The starting design was an 85-residue minibinder that sat against a bacterial WGR domain-containing protein, pairing its fourth strand with a target strand and laying its first helix across the neighboring surface.

Target sequence: MSPEPICLRFENVTPPHRKFYEVEVELSLFYPKRLVRRWGRIGARRPRSIRMVMSDPSELARQIGLIAQRRRQHGYQTVVEVRLPVIEASAA

Starting sequence: MKIGEIIIKSGGKKIIVILESSSSSSSDTYSMEGYLERNGKKRYFEFDKPLTLEDVRDIVKEFVEDLKELEDGSLIIRIKKERKR

Modelled complex:
């Protein structure tokens, strides 16, 4: 079983939509982890962002899952998924 | 100065938006602060600086969506008008 992804990008390009939504776990050497959310129109000059200070692995997984569910419910499709390598082998 | 509050409650959840300026000029800039409180823990947000009014509107819209899908907890958001740069 893989850990939660460290970056997911969703896009909704069903006309007339051209929008994206990204969620990312931002690591820091000196500070707690941040869950970063970015969104806007694809190609926008300045996407919106919100960062939440969150280091608890279970709460990170929960928040990422909720975001992913919401995006899929709103017609987005996953176009990028990045996960950290795991010490334990992950099954398909 | 504080201009007002908007409190939206649904079930065991709420959002509190505190407004400290009512300016609608697109040339003005803003800052935001806030946290999500759930299960007795506060998780603070960090926002870009500066924000336009459009940025603030989009961010608040996102928090309203978060609240609709949150089973419990509170969002407290403070919006402050900054001086022009």
């Amino acid at each position: 079983m893989s850990p939660e992804p460290i970056c997911l990008r969703f896009e909704n390009v069903t006309p007339p939509h051209r929008k994206f939504y990204e969620v990312e776990v931002e690591l820091s050497l000196f500070y707690p982890k941040r869950l970063v959310r970015r969104w806007g129109r694809i190609g926008a000059r300045r996407p919106r962002s919100i960062r939440m200070v969150m280091s608890d692995p279970s709460e990170l997984a929960r928040q990422i899952g909720l975001i992913a569910q919401r995006r899929r419910q709103h017609g987005y499709q996953t176009v990028v998924e990045v996960r950290l390598p795991v010490i334990e082998a992950s099954a398909a | 100065m504080k201009i007002g509050e908007i409190i939206i409650k649904s079930g065991g959840k709420k959002i509190i938006v505190i407004l400290e300026s009512s300016s609608s000029s697109s040339s003005d800039t803003y800052s935001m602060e806030g946290y999500l409180e759930r299960n007795g823990k506060k998780r603070y947000f960090e926002f870009d600086k500066p924000l336009t009014l459009e940025d603030v509107r989009d961010i608040v819209k996102e928090f309203v969506e978060d609240l609709k899908e949150l089973e419990d907890g509170s969002l407290i958001i403070r919006i402050k008008k900054e001086r022009k740069r």

The effects described here come from structure prediction, poses and outcomes alike, and may not reflect real binding.

Binder Tyr44 and Glu46 made backbone hydrogen bonds with target Val53 and Arg51, while binder Phe45, Phe47, Ile59 and Phe63 gathered around target Ile50. Acidic side chains along the helix met target Arg37, Arg46, Arg48 and Arg70. Each candidate carried swaps in the binder and was compared with the parent sequence, the best design up to that point.

The first candidate combined Tyr44Lys, Asp48Pro and Leu70Tyr. The predicted outcome for binding was a steep decline. Proline removed the side chain of Asp48, a residue that had hydrogen-bonded to target Ser49, and may have strained the loop after the pairing strand. No reliable pose emerged to test that reading.

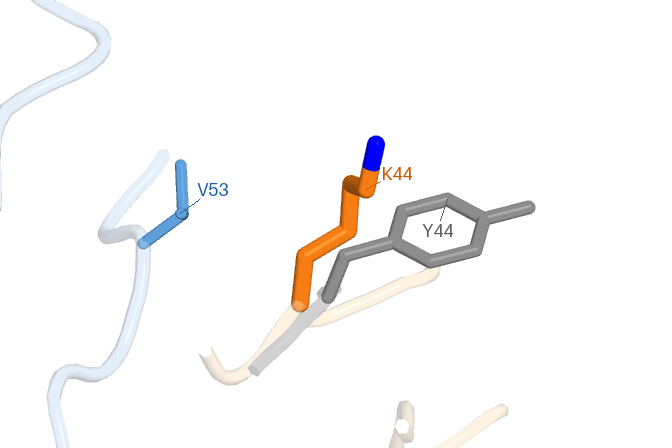
Tyr44Lys is shown near target Val53, with the old side chain gray, the new one orange and the target blue. In every panel, a dashed line is a polar contact in that particular model; the text follows the consensus of the predictions, so the two can differ.

Tyr44Lys, Phe45Gln and Glu69Ser amounted to a large loss in predicted binding. The binder could not be placed with confidence. Phe45 had covered target Ile50 and Met52, a greasy patch probably ill suited to polar glutamine, and serine could not reproduce the salt bridge from Glu69 to target Arg70.

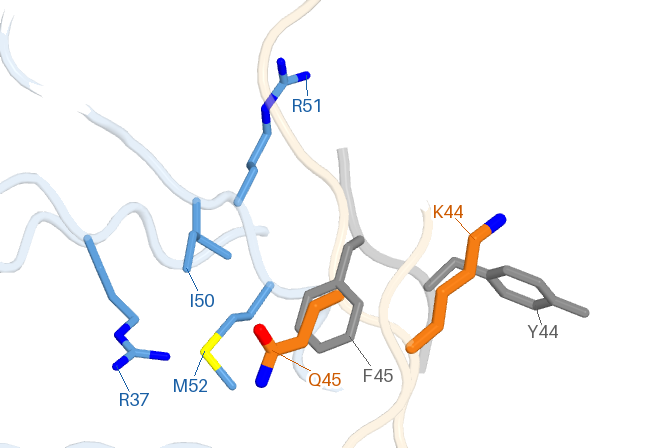
Phe45Gln and Tyr44Lys are shown with target Arg37, Ile50, Arg51 and Met52.

The candidate with Leu36Ile, Asp55Asn and Glu62Leu was predicted to bind far less tightly than the parent sequence. Its pose was uncertain, but lost charge was a plausible cause: Asp55 had paired with target Arg46 and Arg48, and Glu62 with target Arg37 and Arg70.

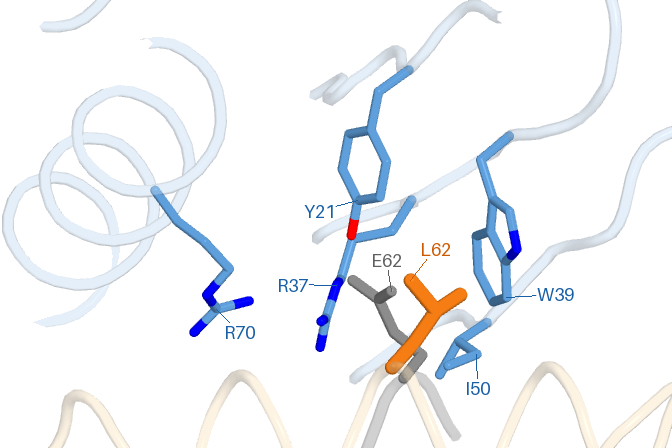
Glu62Leu is overlaid on the parent pose beside target Tyr21, Arg37, Trp39 and Arg70.

The computed effect of Phe47Ala, Leu70Tyr and Asp72Asn on target engagement was an improvement. Alanine only grazed target Ile50, where phenylalanine had packed. Tyr70 newly brushed target Leu66, and position 72 still had no steady partner. Elsewhere, binder Lys41 gained a salt bridge to target Asp56 and binder Arg43 a hydrogen bond to target Gln63, although binder Glu46 lost its bridge to target Arg34. Removing a bulky ring may have let the binder resettle, but no swap was tested alone. This candidate became the parent sequence.

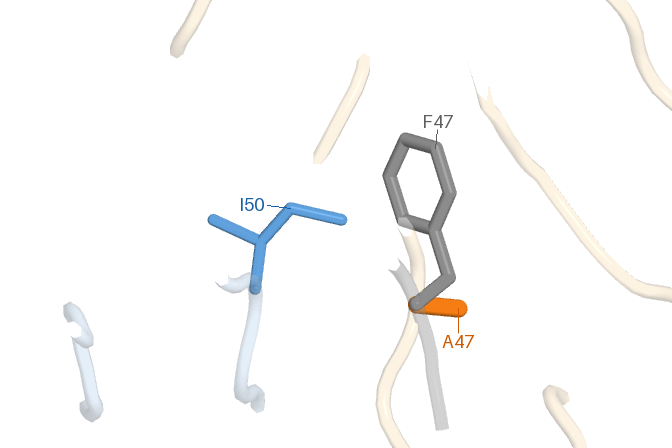
Phe47Ala is shown beside target Ile50.

With Glu54Lys, Asp66His and Tyr70Arg in place, predicted binding fell sharply. No dependable pose remained. Asp66 had formed salt bridges with target Arg37 and Arg70, and every swap made the binder more positive, probably a poor match for this arginine-rich face.

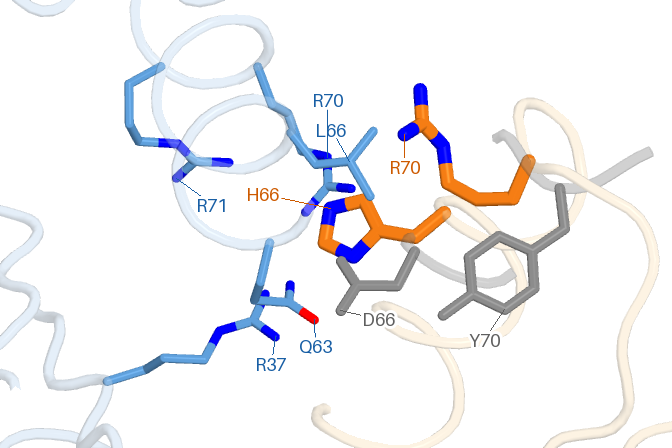
Asp66His and Tyr70Arg are overlaid on the parent pose near target Arg37, Leu66 and Arg70.

Given Lys49Tyr, Asp58Glu and Glu62Leu, the binder was expected to bind much worse. Leu62 still lay against target Tyr21 and Trp39, but glutamate's hydrogen bond and salt bridges were gone. Glu58 lost aspartate's bridge to target Arg48 despite keeping its charge, and Tyr49 lost lysine's hydrogen bond to the backbone of target Pro47. New salt bridges farther along the helix apparently did not compensate.

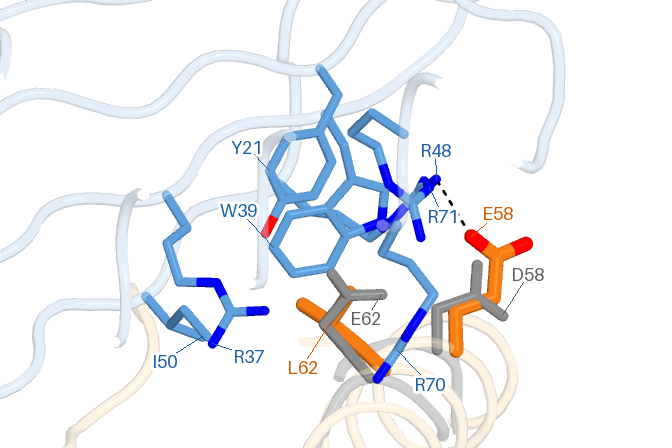
Glu62Leu and Asp58Glu are shown with target Tyr21, Arg37, Trp39 and Arg48.

The next candidate introduced Tyr44Lys, Phe45Tyr and Asp55Glu. The predicted outcome for binding was an improvement. Lys44 kept the backbone bond to target Val53 and added packing against it, while Tyr45 preserved an aromatic cover over target Ile50 and Met52. Glu55 held target Arg48, though no longer Arg46. Binder Glu46 and Glu69 regained bridges to target Arg34 and Arg70, respectively. All three swaps entered the parent sequence. Since lysine was tolerated here, the earlier losses involving Tyr44Lys probably arose from its companion swaps or its different background.

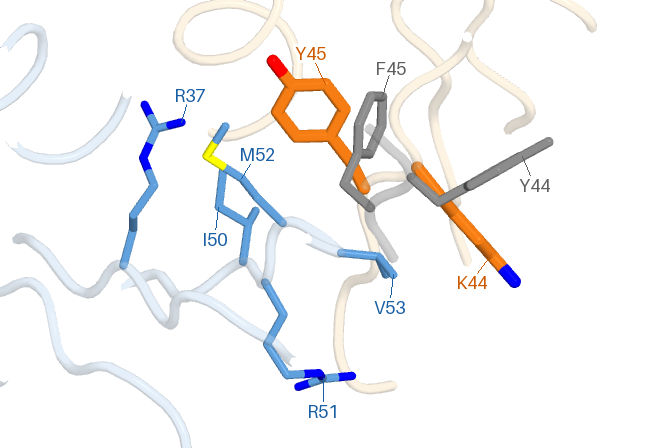
Phe45Tyr and Tyr44Lys are shown with target Ile50, Met52 and Val53.

Arg43Gln, Lys44Arg and Glu65His represented a large loss for modelled binding. Arg44 made the same contacts as lysine. Gln43, however, gave up the salt bridge to target Glu59 and packing against target Met54 and Gln63, while His65 offered target Arg70 a hydrogen bond in place of a salt bridge. The missing charge pairs seemed the likelier cause.

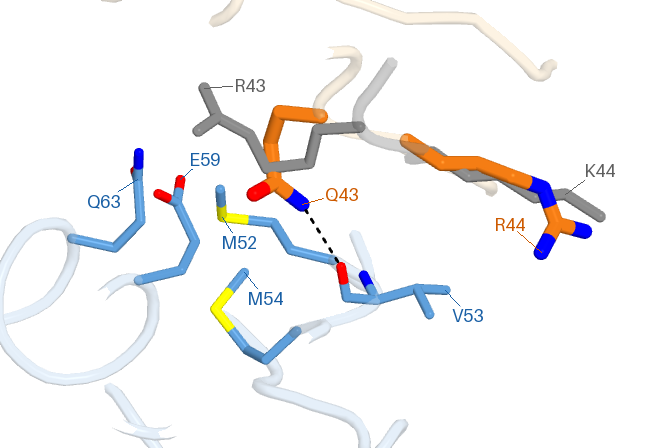
Arg43Gln and Lys44Arg are shown with target Met52, Val53, Met54 and Glu59.

The candidate carrying Leu53Glu, Glu54Asp and Lys80Arg was computed to bind far less tightly than the parent sequence. It had no trustworthy pose, and the old contacts did not explain why: Glu54 had only skimmed target Arg48, and the others had no steady partner. A charge replacing Leu53 may have disturbed the binder's own fold.

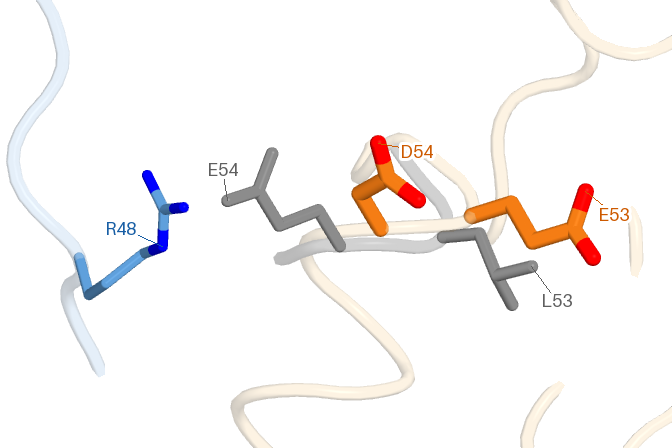
Glu54Asp and Leu53Glu are overlaid on the parent pose near target Arg48.

Val17Ile, Glu54Asp and Lys68Leu left predicted target engagement comparable to that of the parent sequence, which was retained. Asp54 skimmed target Arg48 as glutamate had, and the other swapped positions stayed out of steady contact, though binder Ile59 lost its packing against target Trp39. Glu54Asp was thus unlikely to explain the preceding loss by itself.

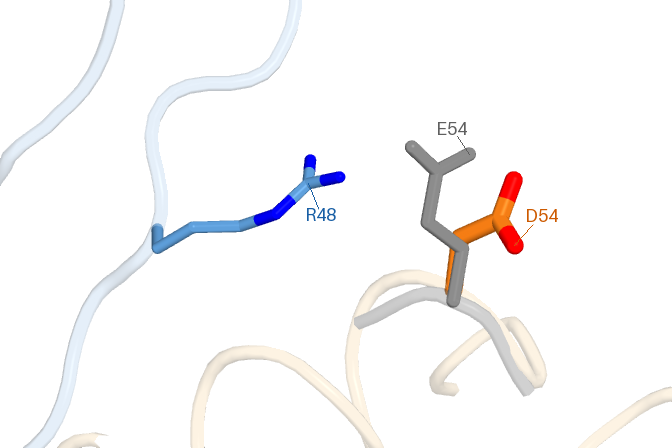
Glu54Asp is shown beside target Arg48.

With Glu55Ser, Glu62Asp and Tyr70His in place, computed binding dropped steeply, and the binder's placement became uncertain. Serine removed the charge facing target Arg48, and the tyrosine that by then hydrogen-bonded to target Gln63 was gone. Aspartate, although acidic, may have been too short to reach target Tyr21 and Arg37.

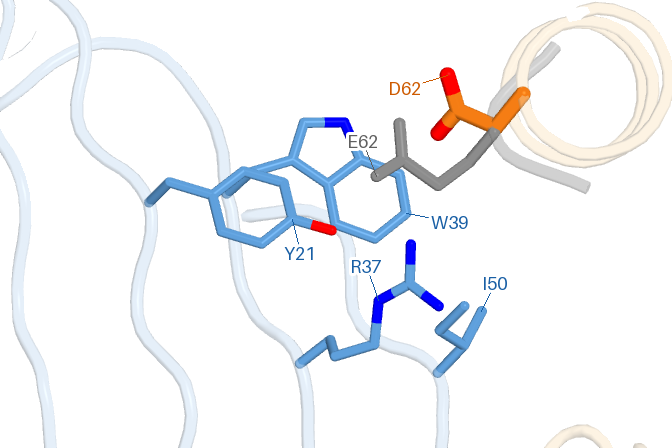
Glu62Asp is overlaid on the parent pose beside target Tyr21, Arg37 and Trp39.

Once Ala47Ser, Glu54Lys and Glu62Leu were made, the binder was expected to bind much worse. Ser47 gained a hydrogen bond with target Arg51, but binder Asp48 lost its salt bridge there. Lys54 brought a like charge near target Arg48, and Leu62 again supplied packing without polar bonds. Poorer charge matching plausibly outweighed the gain.

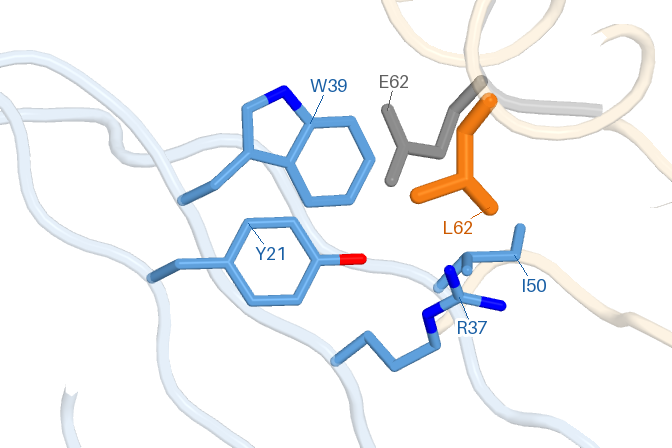
Glu62Leu is shown with target Tyr21, Arg37, Trp39 and Ile50.

Another candidate brought together Tyr45Met, Glu65Asp and Glu69Ile. The predicted outcome for binding was a large decline, with no reliable pose. Flexible methionine may have covered target Ile50 and Met52 less well than a ring. Of the glutamates that had bridged to target Arg70, one was shortened and the other replaced by a neutral residue.

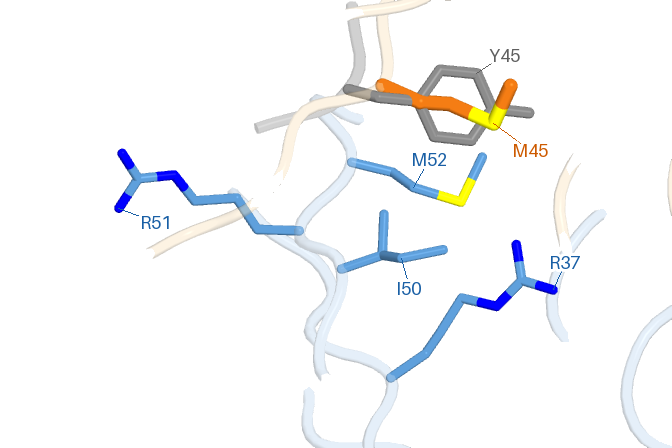
Tyr45Met is shown with target Arg37, Ile50, Arg51 and Met52.

Glu55Lys, Asp66Glu and Glu69Asp added up to a heavy loss in expected binding. The pose was unresolved, but lysine probably turned attraction to target Arg48 into repulsion. The other swaps kept their charge while altering their reach toward target Arg37 and Arg70.

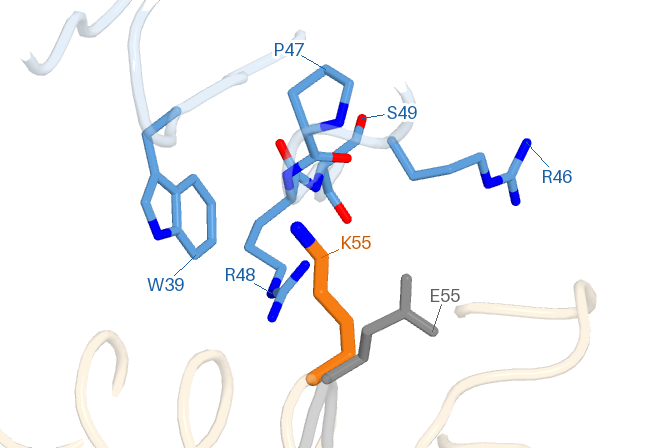
Glu55Lys is overlaid on the parent pose near target Trp39, Arg46 and Arg48.

The candidate with Glu46Arg, Glu54Phe and Phe63Leu was predicted to bind much less tightly than the parent sequence. Arg46 kept the backbone bond but lost the salt bridges to target Arg34 and Arg51, suggesting that strand pairing alone was insufficient. Leu63 also lost phenylalanine's contact with target Ile50, while position 54 remained peripheral.

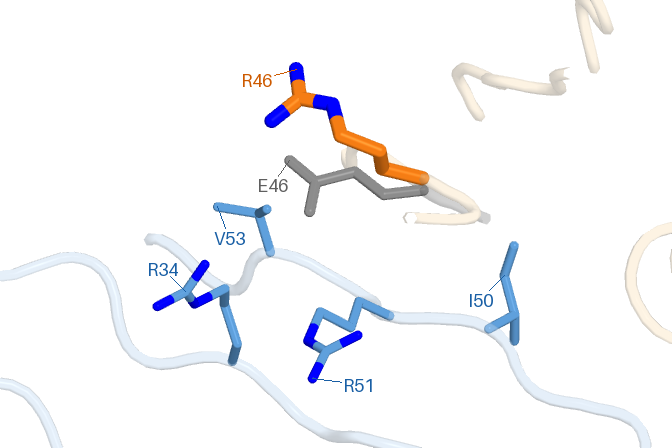
Glu46Arg is shown with target Arg34, Ile50, Arg51 and Val53.

The modelled effect of Glu46Thr, Ala47Glu and Glu62Leu on target engagement was a large reduction. No convincing placement was found. The acids serving target Arg34, Arg51 and Arg37 had been removed, and a new one at binder position 47 apparently could not stand in for them.

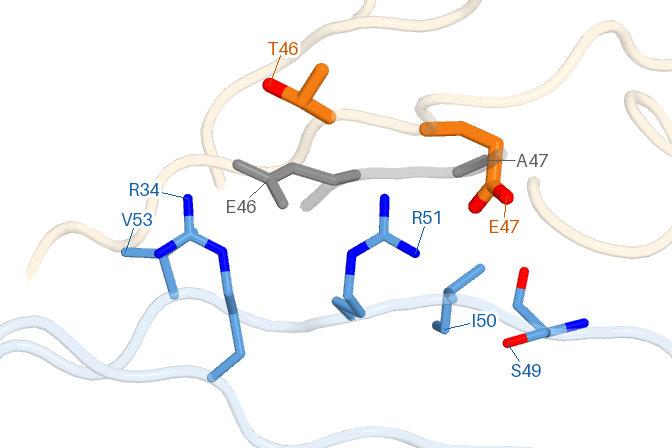
Glu46Thr and Ala47Glu are overlaid on the parent pose near target Arg34, Ser49 and Arg51.

The best design overall carried Phe47Ala, Leu70Tyr and Asp72Asn together with Tyr44Lys, Phe45Tyr and Asp55Glu. Its interface was confidently modelled, and its predicted binding was far better than that of the starting design.

Final sequence: MKIGEIIIKSGGKKIIVILESSSSSSSDTYSMEGYLERNGKKRKYEADKPLTLEEVRDIVKEFVEDLKEYENGSLIIRIKKERKR

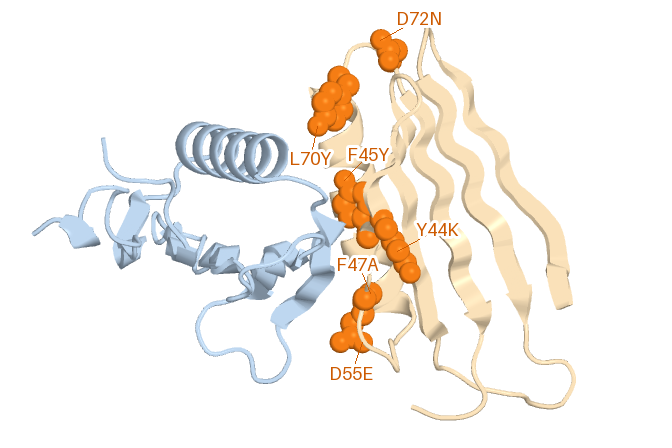
The final complex is shown with the target pale blue, the binder pale orange and the side chains that differ from the start as orange spheres.

The predictions favored a binder with a paired strand, a hydrophobic center and an acidic rim, although grouped swaps left each position's preference an inference. On the strand, binder positions 44 and 46 supplied backbone bonds, with arginine at 43 facing target Glu59 and glutamate at 46 facing target Arg34 and Arg51. At the center, an aromatic ring at binder position 45, with Ile59 and Phe63, covered target Ile50, Met52 and Trp39, while alanine sufficed at binder position 47. Around the rim, the favored binder had acids at 48 for target Arg51, at 55 and 58 for target Arg48, at 62 and 66 for target Arg37, and at 65 and 69 for target Arg70. Glutamate seemed especially suited to position 62, where it combined charge, hydrogen bonding and packing. The predictions argued against neutralizing or reversing these acids, assuming that aspartate and glutamate were interchangeable, removing the ring at 45, or putting charge where the binder's own fold might need a hydrophobic residue.